User: The target is an acyl carrier protein from Streptomyces, possibly just one domain of it, and the binder is a nanobody.

Target sequence: MDADDALEYIRTTLADLLAEVLHMDAGQLDHHLRLDHYGMDSLMAAQVLVTVHQRYGIDIPPMELLCSNGTIDDLARILYVRLGLAGQSSSAAPAGVPAQASEEKEPETASARPVA

Starting nanobody: QVQLVESGGGLVQAGGSLRLSCAASGRTFSINAMGWFRQAPGKEREIVGAIRWDDGKTYYADSVRGRVTISRDYAQNTVYLQMNSLKPEDTAVYYCAASRVIDFELYYYAPVYAYWGQGTQVTVSS

Predicted complex (target, then binder):
Amino acid sequence: MDADDALEYIRTTLADLLAEVLHMDAGQLDHHLRLDHYGMDSLMAAQVLVTVHQRYGIDIPPMELLCSNGTIDDLARILYVRLGLAGQSSSAAPAGVPAQASEEKEPETASARPVA
Amino acid sequence: QVQLVESGGGLVQAGGSLRLSCAASGRTFSINAMGWFRQAPGKEREIVGAIRWDDGKTYYADSVRGRVTISRDYAQNTVYLQMNSLKPEDTAVYYCAASRVIDFELYYYAPVYAYWGQGTQVTVSS
């Protein structure tokens, strides 16, 4: 199972989003430095959280971000947990369903981007 | 608050074809992808394939590639799984699932799907 690959994919995706919001290149962002170091304010944070909702279907309460260190890594881990990937890193079935649907690793022929 | 209802399962001879349907109702505006999973007796549930709702982009597992097609009817909030050249090893309960995630790369992972149907039995006889 490639749950660790999913976390890295999420980190990369968030870095790209934040770079766009901050008007920076993603390579300029340290994933472990607080985003307010780069000038992120509450309006930018709201914009990020709206985009996260649109992309992942996840509503992250502002308080949850405030209780974190406000880094890219923190946001990525919040999403990773909220998507259910952390407790089921081996492609486990959805919660409440008796069968554990083991996803095989990401399909090589479709790569991690099915049909794409 | 999304409900998924599968239909179209049944008994079919090897080499035959079958089309499964999954109708979504409720707050369907939150659905960005739909997927099909299956679970054979004594085995773990596995992905069959998925479709991104807005653009129709599809993913298929290697075990079924070339033999299945996923399509959608956007107006009826329904996704279909067309299965051809069926084999006895395709015998399983087939589940429809729906996800709020837009990122295509994540559709492989079952936890990404927030809503699940009850399943429909497909049995392929020799």

Where do they meet?

Reply: The site spans helical target residues, including Ala6, Tyr9, Arg55, Tyr56 and Leu83, and loop residues such as Asp2, Gly84 and Gln88. The nanobody approaches mainly through CDR3, with some framework contact. Numbering is sequential along each chain and follows no antibody scheme. All structures and binding effects here are inferred by computation, and none is measured.

User: What does K57S do in the nanobody's CDR2?

Reply: Predicted binding is weaker. Lys57 has no steady contact with the target, yet with serine the complex cannot be placed reliably. The contacts do not explain this, and the starting design stays.

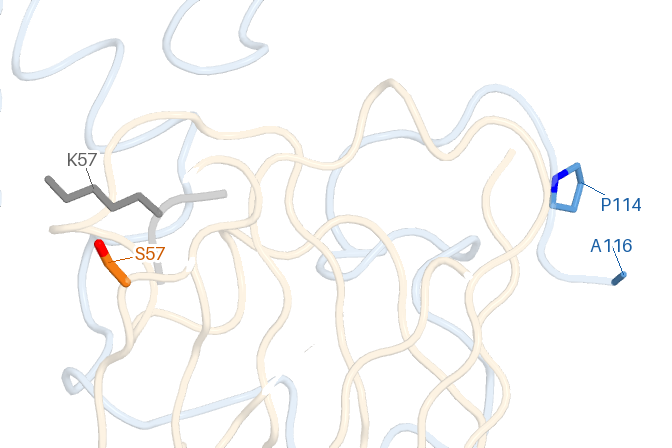
K57S is shown near target Pro114 and Ala116, with the old side chain gray, the new one orange and target residues blue. The close-ups each come from a single predicted structure, whose polar contacts are dashed; only those that persist from model to model count as bonds in the text.

User: What about D103T in CDR3?

Reply: This variant comes out behind in the prediction and is dropped. The binder's Asp103 lies against target Tyr9, Arg55 and Tyr56, forming a salt bridge with Arg55 and a hydrogen bond to Tyr56. Threonine yields no dependable arrangement. Its short side chain, branched right beside the backbone, may fit this spot poorly.

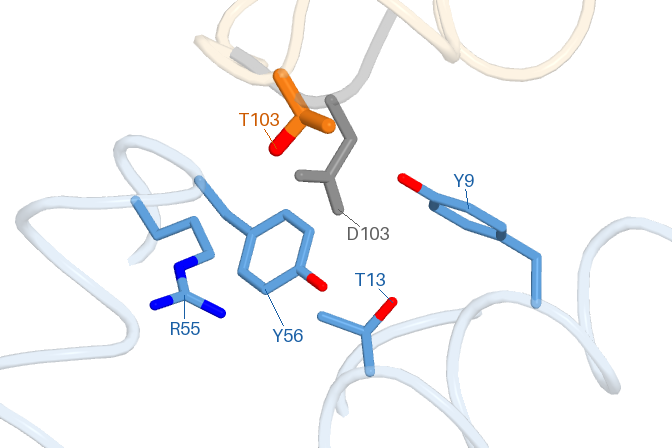
D103T is shown with target Tyr9, Thr13, Arg55 and Tyr56.

User: And Y108R, further along that loop?

Reply: The calculation favors it, making it the best design so far. Tyr108 only grazes target Met1 and Ser91, whereas arginine rests against Met1 as the binder repositions. The long, flexible side chain may reach the target's N-terminus more easily.

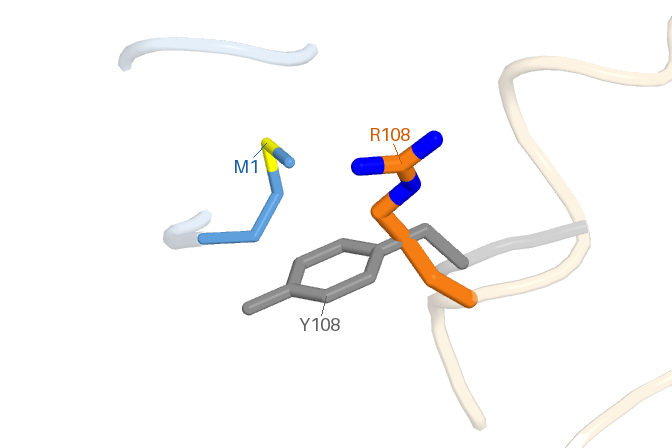
Y108R is shown with target Met1, the old binder overlaid on the new pose.

User: How does F29M in CDR1 compare with that design?

Reply: Predicted affinity is essentially unchanged. The binder moves, but neither phenylalanine nor methionine steadily touches the target, so this hydrophobic swap is not kept.

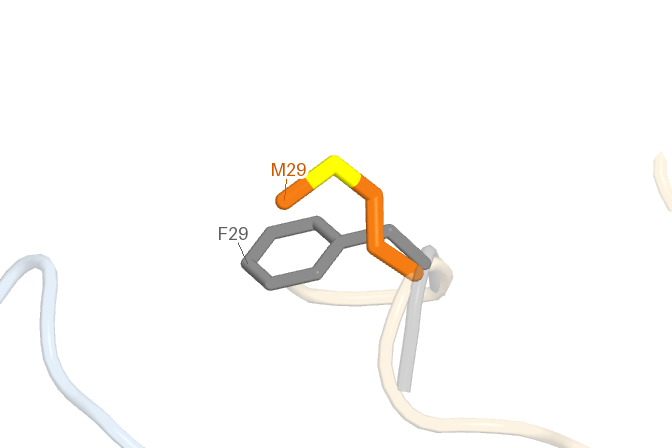
F29M is shown with the old binder overlaid on the new pose and no target residue near enough to draw.

User: What happens with F104P, E105G and V112I together?

Reply: Predicted affinity increases, and these CDR3 mutations join Y108R in the best design so far. Binder position 104 has no steady contact before or after. Glu105 leans on target Tyr9, which glycine merely brushes. Val112 skims target Leu83 and Leu85, while the larger isoleucine settles against Leu83.

Better hydrophobic contact could help, as could a loop reshaped by proline and glycine, but no mutation can be credited alone. In the adjusted complex, the binder's Asp103 loses its contact and salt bridge with target Arg55, so that charge pair appears dispensable.

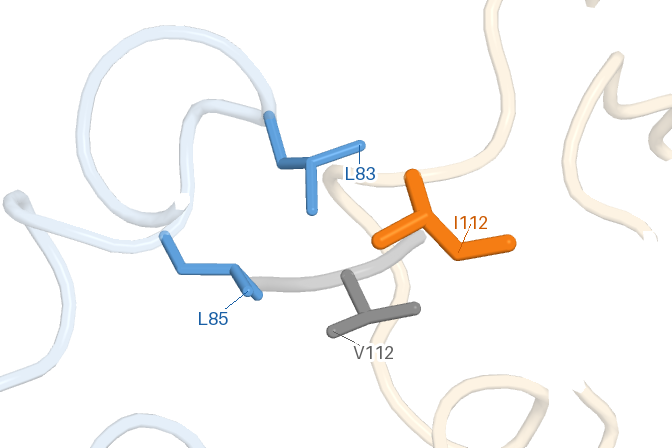
V112I is shown with target Leu83 and Leu85.

User: What does D54S in CDR2 change?

Reply: The variant comes out level in the prediction and is not adopted. Neither aspartate nor serine holds a target contact. As the binder shifts, its Tyr109 stops resting against target Asp2, at no evident cost.

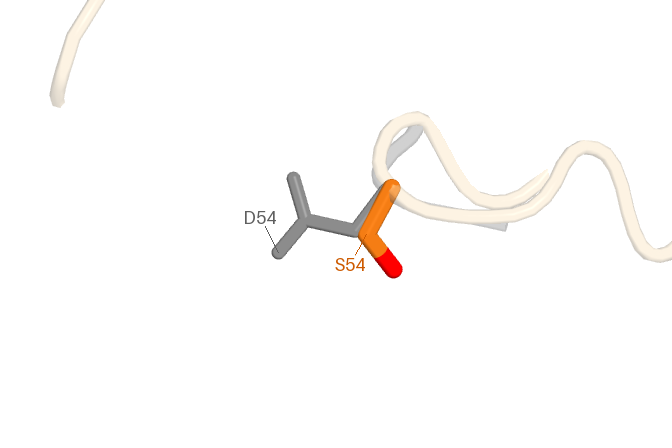
D54S is shown with the old binder overlaid on the new pose and no target residue within drawing range.

User: How about I102F, D103F and G105V in CDR3?

Reply: The combination is strongly disfavored by the calculation and is discarded. Beforehand, the binder's Ile102 touches target Arg55 and shares a backbone-to-backbone hydrogen bond with it, Asp103 hydrogen-bonds to target Tyr9 and Tyr56, and Gly105 brushes Tyr9. Afterward, no trustworthy placement emerges. The added bulk may crowd the target's tyrosines, though the individual effects cannot be separated.

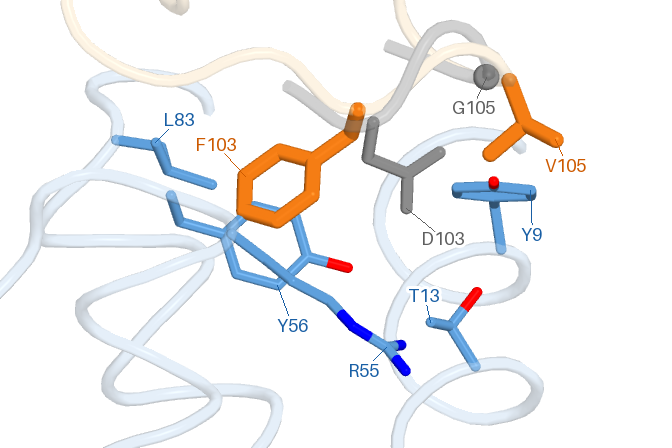
D103F and G105V are overlaid on the earlier pose, with target Tyr9, Thr13, Arg55, Tyr56 and Leu83.

User: What does K57S do on the best design so far?

Reply: This time predicted binding is about the same, and Lys57 stays. Neither side chain has a steady target contact. With some movement, the binder's Asp103 regains contact with target Arg55, while its Tyr109 loses a hydrogen bond to the target's Asp2 backbone. The earlier penalty therefore seems to depend on the surrounding design.

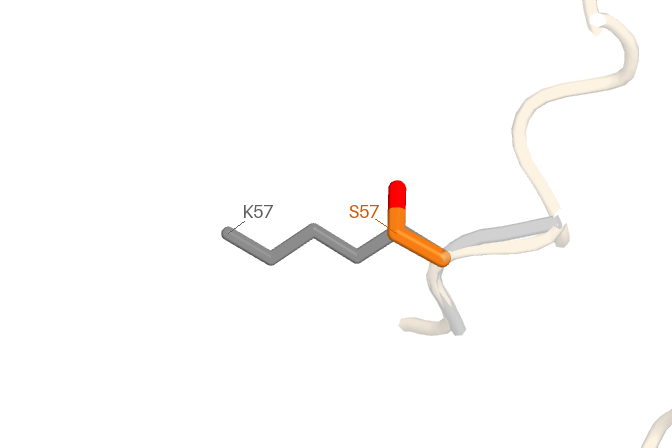
K57S is shown with the old binder overlaid on the new pose and no target residue close enough to appear.

User: And R100K in CDR3?

Reply: It is neither favored nor disfavored by the calculation, so it is left out. Arg100 lightly touches target Arg55, Tyr56 and Gly57. Lysine keeps the positive charge and lies against Gly57, but the binder shifts and its Tyr109 loses both its hydrogen bond and its contact with target Asp2. Gain and loss may cancel.

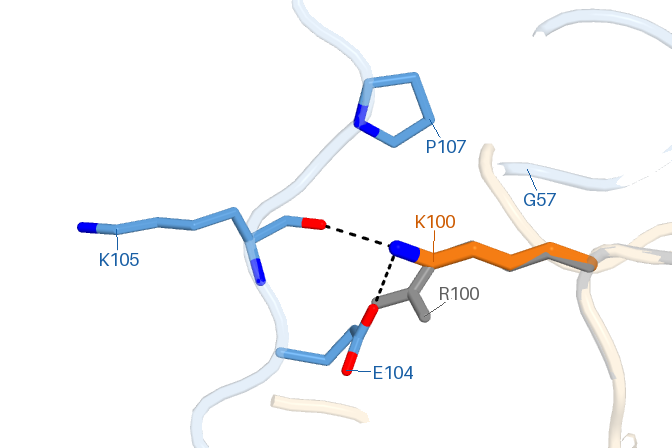
R100K is shown with target Gly57, Glu104, Lys105 and Pro107, the old binder overlaid on the new pose.

User: What comes of I102A?

Reply: The variant is a better predicted binder and becomes the best design so far. Like isoleucine, alanine touches target Arg55 and makes the backbone hydrogen bond, which needs no large side chain. Trimming the residue may let CDR3 settle more comfortably. The binder does move, though these unchanged contacts leave the cause open.

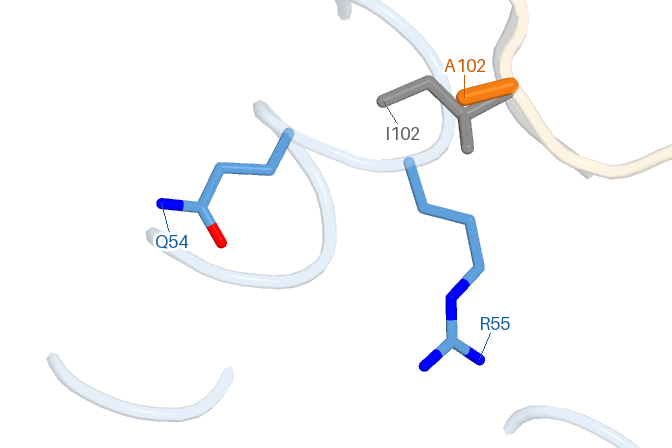
I102A is shown with target Gln54 and Arg55, the old binder overlaid on the new pose.

User: What is the effect of P111L in CDR3?

Reply: Predicted affinity decreases, so proline stays. The binder's Pro111 sits against target Gly84, Leu85 and Gln88. In a shifted complex, leucine keeps Gly84 and Leu85 but loses Gln88. Proline's compact ring probably suits this surface and may also stiffen the loop.

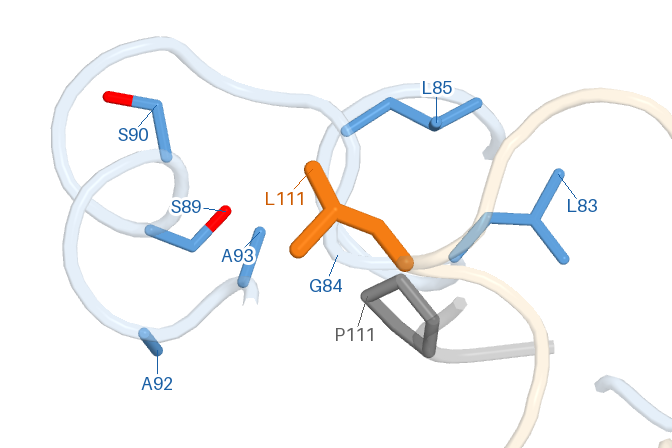
P111L is shown with target Leu83, Gly84, Leu85 and nearby residues.

User: How do S30P, R100L and V101I fare together?

Reply: They come out far behind in the prediction and are not carried forward. CDR1 position 30 has no steady target contact either way. In CDR3, Leu100 loses arginine's light contacts with target Arg55, Tyr56 and Gly57, while Ile101 keeps valine's contact with target Tyr56 and adds Leu83 as the binder moves. These contacts hardly explain so large a drop. Proline might distort CDR1, but no mutation is isolated.

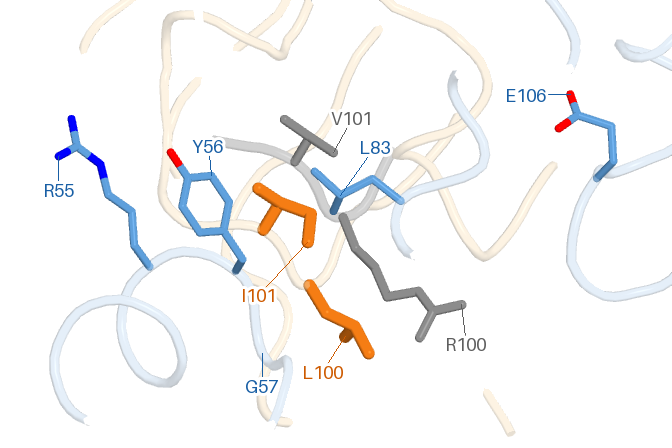
V101I and R100L are shown with target Arg55, Tyr56, Gly57, Leu83 and Glu106.

User: What about Y113D in CDR3?

Reply: Predicted binding is much weaker, and Tyr113 is retained. It only grazes target Ala99 and Ser102, yet aspartate leaves the complex without a reliable arrangement. The ring may support the loop's shape, or the new negative charge may be repelled by nearby target Glu103 and Glu106.

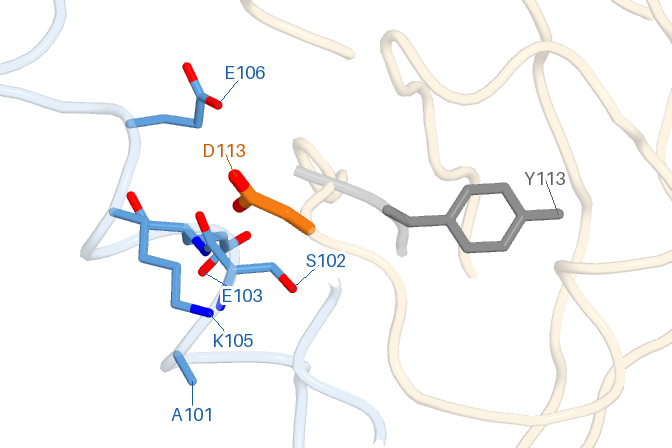
Y113D is overlaid on the earlier pose, with target Ala101, Ser102, Glu103, Lys105 and Glu106.

User: And D103L, L106G and A114V, all in CDR3?

Reply: This is a far poorer predicted binder, and it is set aside. Beforehand, the binder's Asp103 and Leu106 both lie against target Tyr9 and Tyr56, with Asp103 hydrogen-bonding to each and touching Arg55. Its Ala114 skims target Ser102 and Glu103. The variant has no convincing placement. Glycine removes a hydrophobic side chain from the tyrosines, a plausible cost, but the other mutations could contribute.

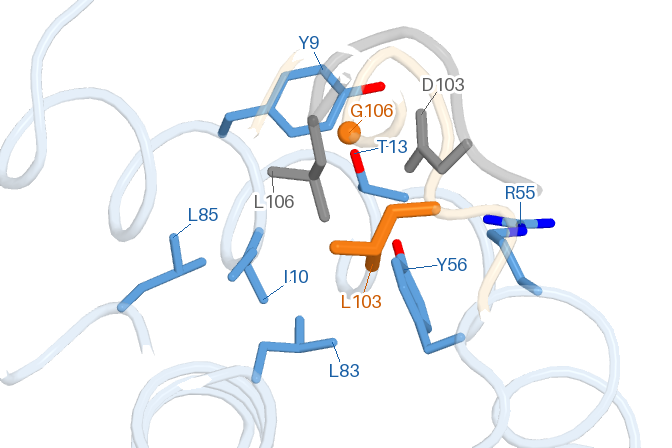
D103L and L106G are overlaid on the earlier pose, with target Tyr9, Arg55, Tyr56 and neighboring residues.

User: What do F29S, A102S and Y109P do?

Reply: Predicted affinity falls sharply, so none is kept. The binder's Phe29 has no steady target contact, and its Ala102 makes the backbone bond to target Arg55. Its Tyr109 covers target Asp2, Ala6 and Leu85 and hydrogen-bonds to the Asp2 backbone. After mutation, the binder's position is uncertain. Proline cannot replace that broad ring or donate a hydrogen bond, though either serine might also matter.

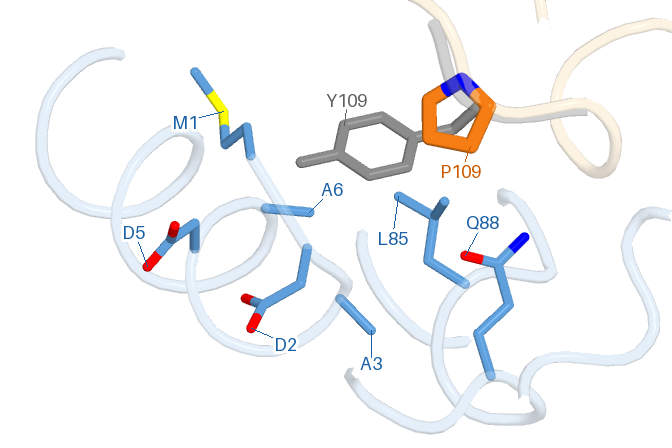
Y109P is overlaid on the earlier pose, with target Asp2, Ala6, Leu85 and their neighbors.

User: What does D103L do alone?

Reply: Predicted binding holds about steady, and Asp103 remains. Leucine still lies against target Tyr9 and Tyr56 but gives up the hydrogen bonds and the Arg55 contact. The binder readjusts: its Gly105 backbone hydrogen-bonds to Tyr9, its Leu106 trades Tyr56 for target Ala6, and its Ala102 no longer rests against Arg55.

Leucine branches at the same carbon as aspartate, unlike threonine, so shape may matter more than charge. D103L alone also cannot account for the earlier drop with L106G and A114V.

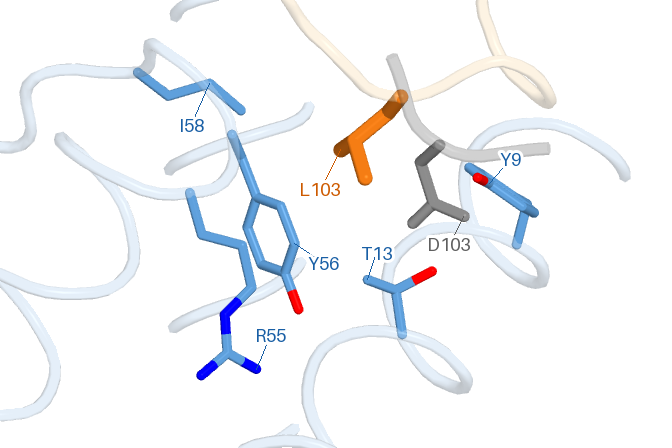
D103L is shown with target Tyr9, Thr13, Arg55, Tyr56 and Ile58.

User: How does R100Y fare?

Reply: It roughly ties in the prediction and is not adopted. The binder shifts, and tyrosine exchanges arginine's glancing contacts around target Arg55 for contact with target Glu106 and Pro107. With lysine also neutral, this position seems to need neither arginine nor a positive charge.

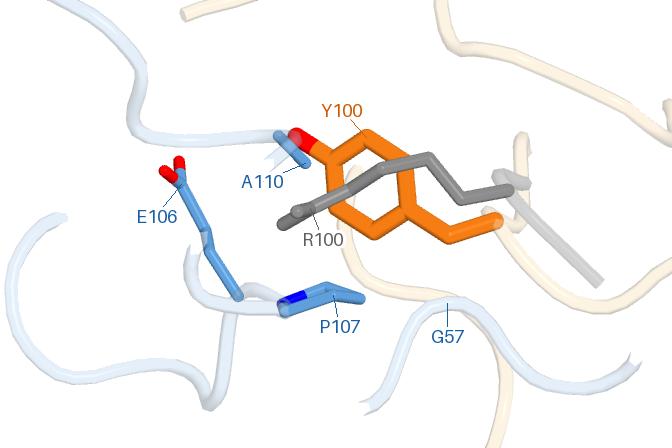
R100Y is shown with target Gly57, Glu106, Pro107 and Ala110.

User: Which design is best overall?

Reply: The one carrying I102A, F104P, E105G, Y108R and V112I. It comes out far ahead of the start in the prediction, with moderate confidence in the modelled interface.

Final nanobody: QVQLVESGGGLVQAGGSLRLSCAASGRTFSINAMGWFRQAPGKEREIVGAIRWDDGKTYYADSVRGRVTISRDYAQNTVYLQMNSLKPEDTAVYYCAASRVADPGLYRYAPIYAYWGQGTQVTVSS

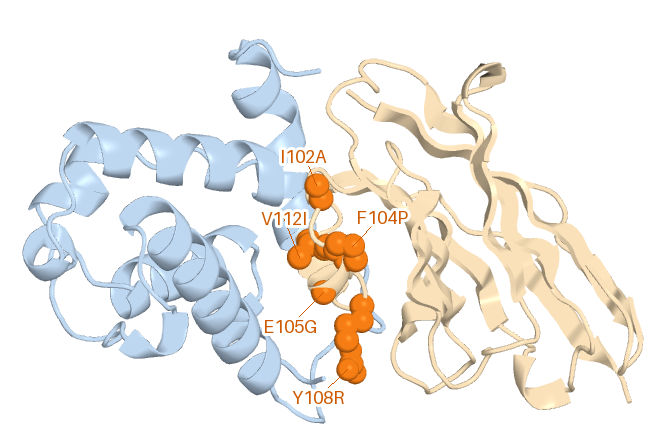
The final complex shows the target in pale blue, the binder in pale orange and the mutated side chains as orange spheres.

User: So what does this target want from a binder?

Reply: The predictions favor a CDR3 that covers target Tyr9 and Tyr56 with the binder's hydrophobic Val101 and Leu106, plus aspartate or similarly shaped leucine at 103. They prefer small alanine to isoleucine at binder position 102, whose backbone bonds to target Arg55.

The favored design also sets aromatic Tyr109 against target Asp2, Ala6 and Leu85, compact Pro111 against Gly84, Leu85 and Gln88, and hydrophobic Ile112 against Leu83 and Leu85. Its framework Arg45 and Trp116 touch target Gly96 and Ala99, respectively. Arginine is favored at binder position 108, although its contact with target Met1 does not persist, while Pro104, Gly105 and Ile112 are supported only as a group.

The predictions argue against threonine at binder position 103, leucine at 111 and aspartate at 113. Less certainly, since the evidence comes from combined mutations, they discourage crowding positions 102, 103 and 105 with bulky side chains or stripping away Leu106 or Tyr109.